# Substitutions in a minibinder against a DUF4177 protein

A tryptophan on a helix stands out at the binding site of this target, a DUF4177 domain-containing protein from Acidobacteriota. Nearby strands offer hydrophobic side chains and backbone hydrogen-bonding groups. All structures and binding effects described here are computed predictions, not laboratory measurements.

Target sequence: MQFEYLVCQTQYSRVTFANGEWQGSVPLNAGDSQAALDSCPQVWDYLNQAGRAGWQLITAAHATITNEGQTSQVSYQLFLRRERMSDTSF

Starting binder, 91 residues: HLSKYELEEIVLGLIIFAIQYANFQEEDAWKLYSEEERKEFISNYRLAKEFLAENGEGDFAKYDVDEDNVTAEDMKIAYRMALEMIKILEQ

Each design makes substitutions in the template, the best binder so far, and is compared with it.

## Arginine in place of Tyr5

Q: What does a positive charge early in binder helix 1 do?

A: The design ranks better and becomes the template. Arginine keeps the packing against target Tyr12 but gives up tyrosine's hydrogen bond to target Gln34. These contacts alone do not explain the gain.

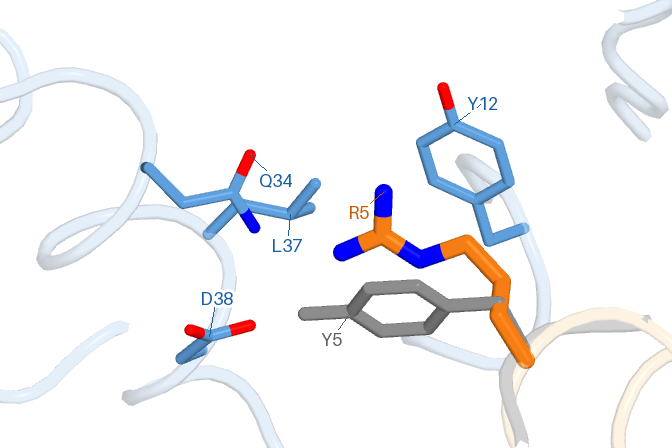
Arginine (orange) in place of Tyr5 (gray), with target Tyr12, Gln34 and Asp38 in blue. Here and below, any dashes link polar atoms that lie close in one sampled model; the text follows the consensus of the predictions, so the two can differ.

## Tryptophan in place of Arg5

Q: How does a large aromatic group fare at the same position?

A: Predicted binding is reduced, so Arg5 stays. Both side chains lie against target Tyr12. With arginine ahead of two aromatics, charge or flexibility may matter more than ring surface.

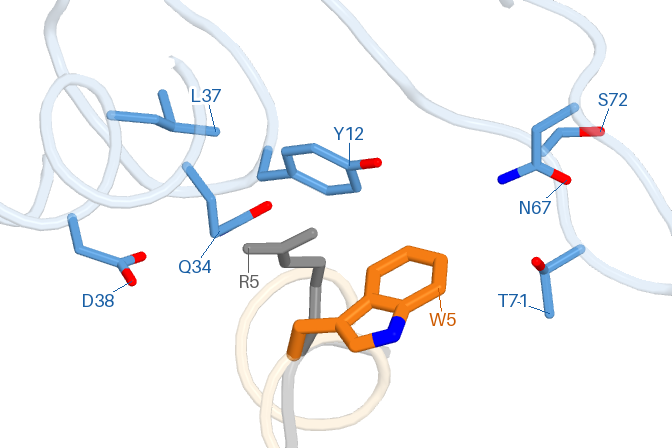
Tryptophan in place of Arg5, near target Tyr12, Gln34 and Asp38.

## Valine in place of Glu9, alanine in place of Gln20

Q: What if two polar residues of helix 1 become nonpolar?

A: The pair is predicted to be deleterious and is dropped. Valine keeps glutamate's contacts with target Tyr12 and Val74. Alanine loses the hydrogen bond to the target's Ala60 backbone and only grazes its Ile58 and Thr59. Binder Ile16 gains target Ala60, while binder Ile15 loses target Trp44.

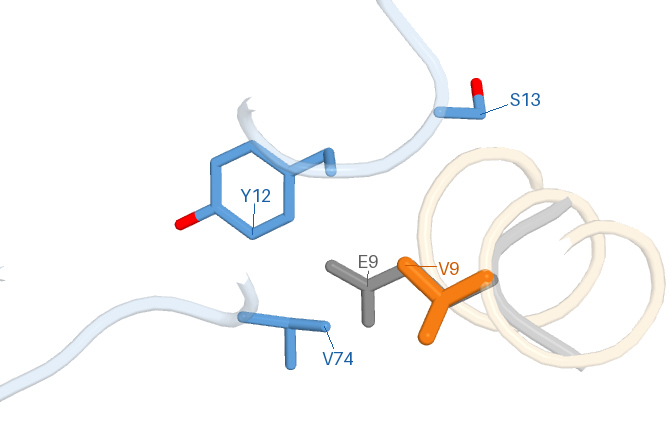
Valine in place of Glu9, near target Tyr12, Ser13 and Val74.

## Histidine in place of Glu40, methionine in place of Ile86

Q: What follows from changing helices 2 and 3 together?

A: The design ranks far worse and is set aside. In the template, Glu40 hydrogen-bonds to target His62 and Ile86 rests against target Trp44. The altered binder cannot be placed reliably, so neither substitution can be singled out.

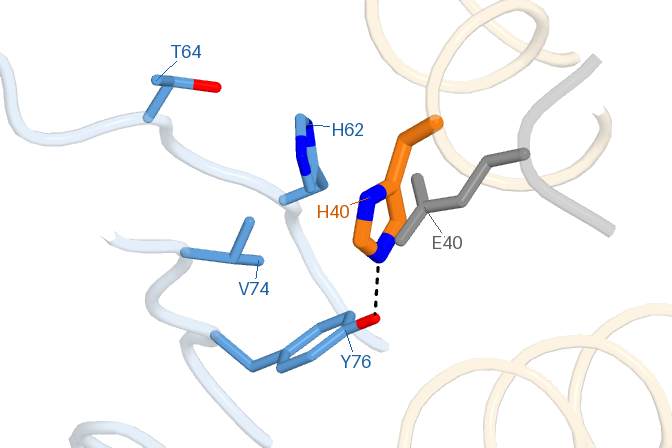
Histidine in place of Glu40, near target His62, Thr64 and Val74.

## Alanine in place of Leu12, valine in place of Gln20

Q: How does helix 1 respond to two smaller side chains?

A: Predicted binding is greatly improved, and this becomes the template. Leucine touched target Val43 and Tyr76, whereas alanine meets target Ser13. Valine trades the bond to the target's Ala60 backbone for packing against its Thr59.

Binder Ile16 now reaches target Val43 and Leu78, and binder Phe17 reaches target Tyr76. Less bulk may let the helix settle more snugly, though the credit belongs to the pair.

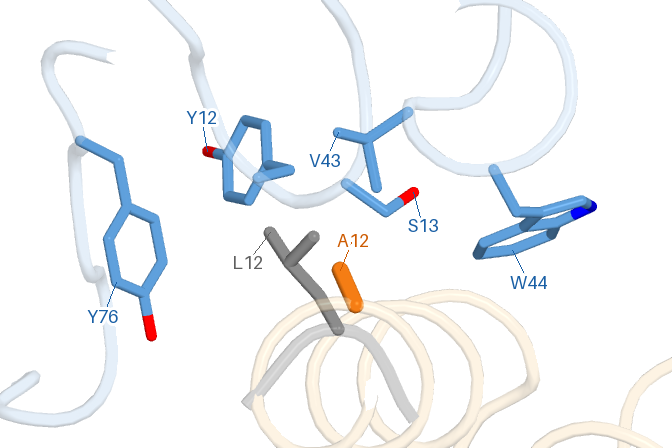
Alanine in place of Leu12, near target Ser13, Val43 and Tyr76.

## Histidine in place of Phe17, glutamate in place of Asp59

Q: What do a polar ring in helix 1 and a longer acid in a loop do?

A: They are predicted to be neutral and are not kept. Histidine hydrogen-bonds to target Tyr76, perhaps compensating for phenylalanine's packing there. Neither loop residue has a lasting target contact, and binder Glu90 loses a hydrogen bond to target Trp44.

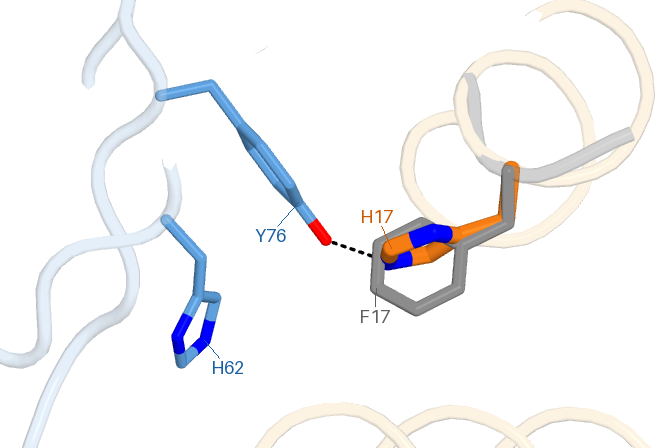
Histidine in place of Phe17, near target His62 and Tyr76.

## Histidine in place of Phe17, leucine in place of Glu57

Q: What if that histidine comes with a hydrophobic loop residue?

A: Predicted binding is unchanged, as is the template. A hydrogen bond again replaces packing at target Tyr76, and the loop position stays unengaged. Either ring seems acceptable at binder position 17.

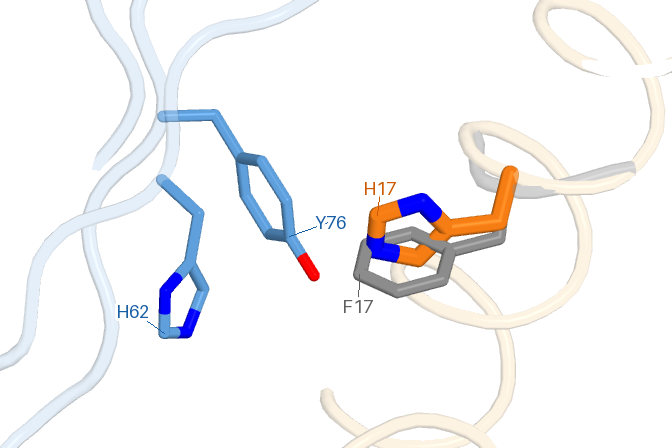
Histidine in place of Phe17, beside target His62 and Tyr76.

## Glutamine in place of Phe24

Q: Does polarity matter late in helix 1?

A: The design ranks about the same and is not adopted. Phenylalanine has no stable target contact and glutamine merely brushes target Ile58, suggesting a peripheral position. Binder Val20 gains target Leu57, while binder Glu90 loses its bond to target Trp44.

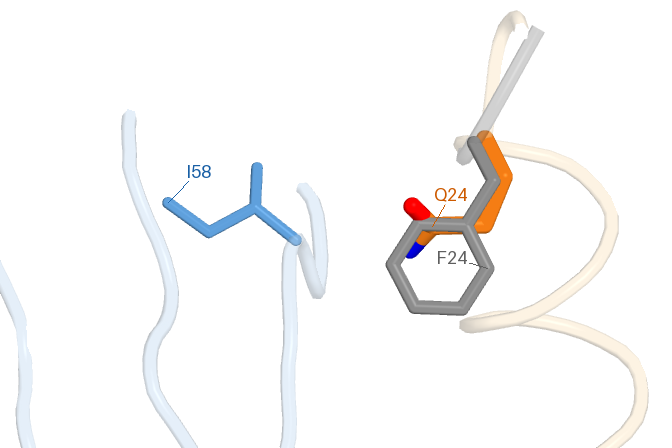
Glutamine in place of Phe24, near target Ile58.

## Tyrosine in place of Glu8, phenylalanine in place of Glu40

Q: How do aromatics compare with acids on helices 1 and 2?

A: They are predicted to impair binding, so both glutamates remain. Tyrosine keeps contact with target Trp44 but loses the hydrogen bond to target Gln42. Phenylalanine, like glutamate, touches target Val74. Binder Ile16, Phe17 and Glu90 each lose a contact, so the rings may disturb the wider fit.

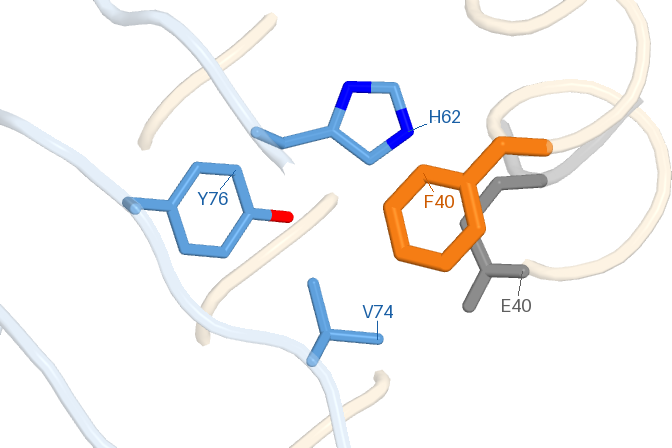
Phenylalanine in place of Glu40, near target His62, Val74 and Tyr76.

## Tyrosine in place of Ile86, lysine in place of Glu90

Q: What happens when helix 3 gains a ring and reverses a charge?

A: Predicted binding is sharply reduced, and the template stands. Tyrosine keeps the packing against target Trp44 and adds a hydrogen bond to target Asp45. Lysine turns a like-charge encounter with that aspartate into a salt bridge, but loses the hydrogen bond to the tryptophan. These mostly attractive contacts do not explain the drop.

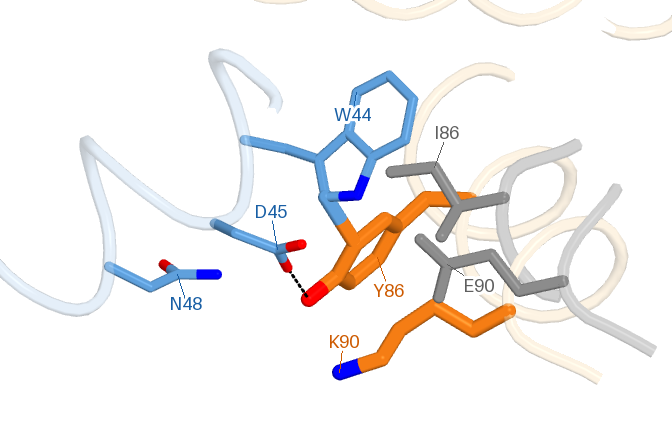
Tyrosine in place of Ile86 and lysine in place of Glu90, near target Trp44, Asp45 and Asn48.

## Valine in place of Ile19, glutamine in place of Glu40

Q: What comes of conservative changes in helices 1 and 2?

A: The pair is predicted to be neutral and is not retained. Valine preserves the contact with target Leu57, which binder Val20 now joins. Glutamate lay against target Val74, while glutamine only skims it and target His62.

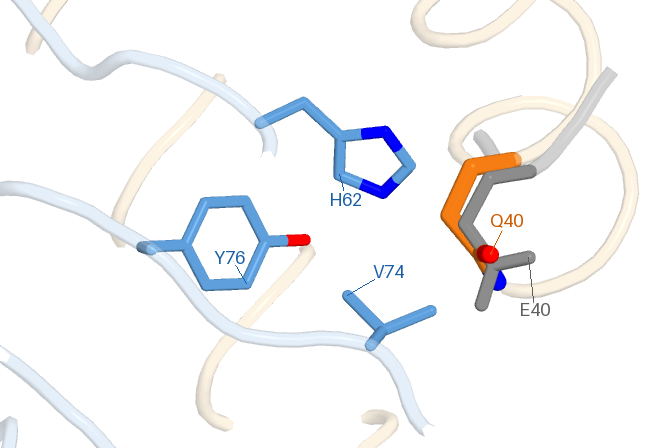
Glutamine in place of Glu40, near target His62 and Val74.

## Isoleucine in place of both Asn23 and Glu40

Q: How do branched hydrophobic residues fare opposite the target's strands?

A: The design ranks worse and is discarded. Asparagine's hydrogen bonds to the backbone of target Leu57 and Ile58 give way to packing, while binder position 40 still meets target Val74. Leaving those backbone groups unpartnered is a plausible cost, though it is not isolated here.

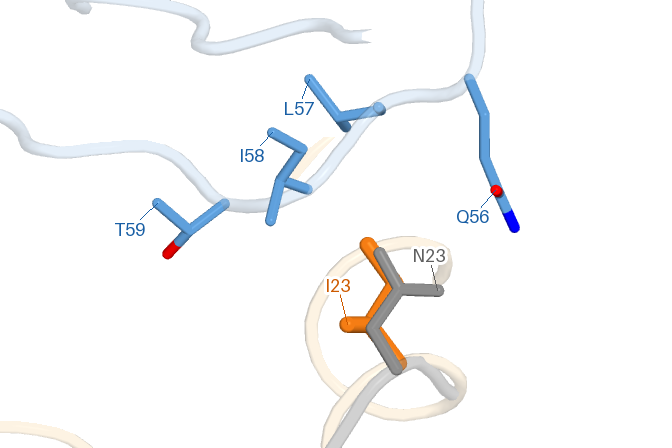
Isoleucine in place of Asn23, near target Leu57 and Ile58.

## Valine in place of Glu9

Q: What does this helix 1 substitution do alone?

A: Predicted binding is unchanged, and Glu9 stays. Valine keeps the contact with target Tyr12 and adds target Val74. This hints that alanine at binder position 20 caused the earlier pair's decline, although the template has since changed.

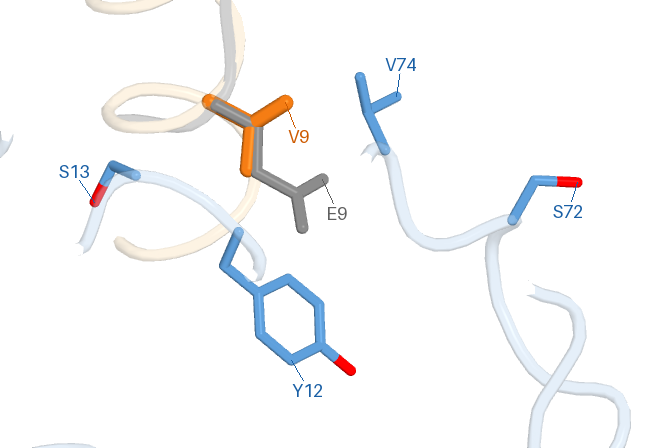
Valine in place of Glu9, beside target Tyr12 and Val74.

## Phenylalanine in place of Ile16

Q: What is the effect of more bulk midway along helix 1?

A: It is predicted to be strongly deleterious, so Ile16 remains. The ring keeps target Val43, Tyr76 and Leu78 and adds target Leu47 and Ala60. However, binder Phe17 leaves target Tyr76, and binder Glu36 loses its hydrogen bond to target Thr64. The ring may wedge the neighboring surfaces apart.

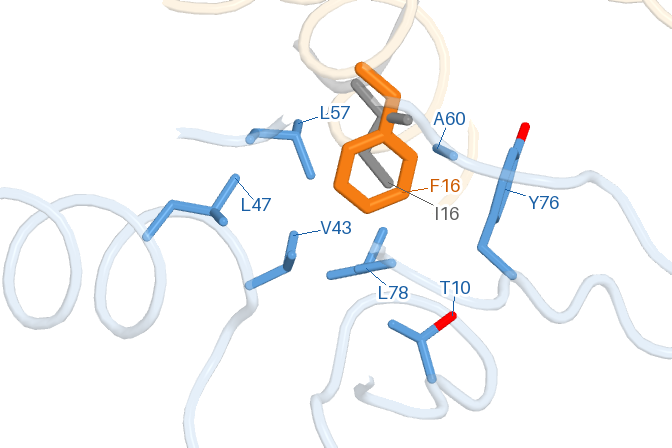
Phenylalanine in place of Ile16, among target Val43, Leu47, Ala60, Tyr76 and Leu78.

## Tyrosine in place of Ala12, glutamine in place of Glu37

Q: What if helix 1 gains a ring while helix 2 loses a charge?

A: The design ranks far worse and is dropped. Alanine met only target Ser13, whereas tyrosine also reaches the target's Tyr12, Val43 and Tyr76 and hydrogen-bonds to its Thr10. Glutamine still touches target His62. Binder Ile16 and Phe17 lose contacts and binder Asn23 loses its bond to target Ile58, suggesting that bulk at position 12 unseats the helix.

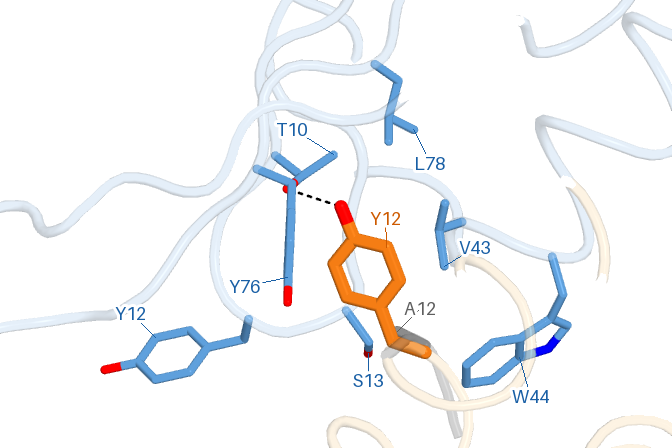
Tyrosine in place of Ala12, near target Thr10, Ser13, Val43 and Tyr76.

## Serine in place of Glu9

Q: How does a small polar residue do at this helix 1 position?

A: It is predicted to be neutral, leaving the template as it is. Serine still touches target Tyr12, though binder Ile16 loses target Val43. Position 9 appears tolerant of varied chemistry.

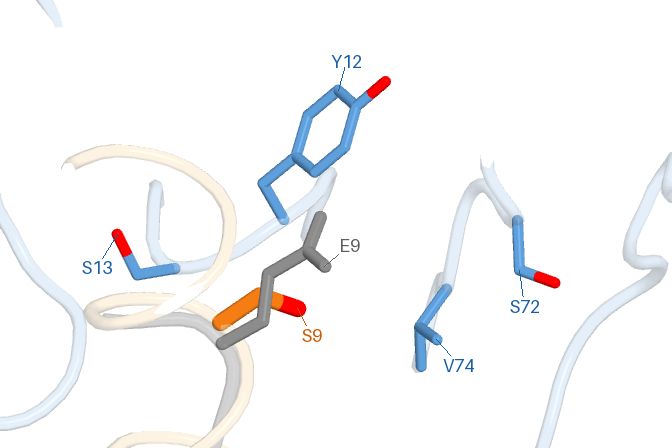
Serine in place of Glu9, near target Tyr12, Ser13 and Val74.

## What this target wants from a binder

The best design ranks far better than the start. It carries arginine in place of Tyr5, alanine in place of Leu12 and valine in place of Gln20, and its interface is confidently predicted.

Final sequence: HLSKRELEEIVAGLIIFAIVYANFQEEDAWKLYSEEERKEFISNYRLAKEFLAENGEGDFAKYDVDEDNVTAEDMKIAYRMALEMIKILEQ

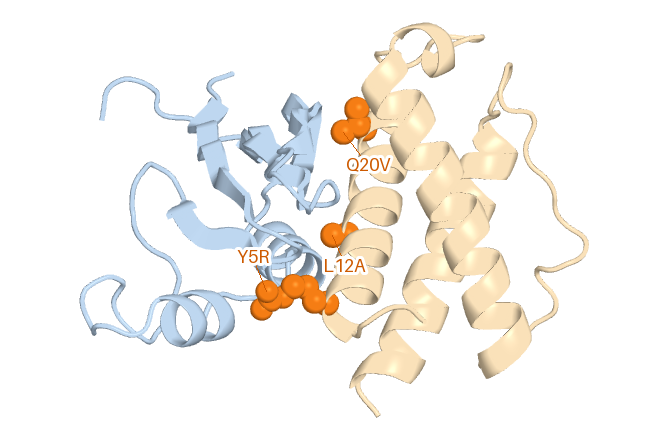
The final complex, with the target pale blue, the binder pale orange and the substituted side chains as orange spheres.

The predictions favor a closely seated helix 1, with a small residue at position 12 together with valine at 20. Medium-sized Ile16 fits against target Val43, Tyr76 and Leu78, and the amide of binder Asn23 pairs with the target's strand backbone. Arginine is preferred at position 5, where the final model shows a salt bridge to target Asp38.

Binder Glu8, Val11, Ile15, Ile86 and Glu90 surround target Trp44 with aliphatic packing and a hydrogen bond, while the glutamates of helix 2 meet target His62, Thr64 and Val74. Binder positions 9, 17, 19 and 24 appear more permissive.

The predictions argue against aromatic bulk at position 16 and, on the evidence of paired substitutions, at 8, 12 and 86. They also caution against giving up the hydrogen bonds of binder Asn23, or adding contacts at one position at the expense of its neighbors.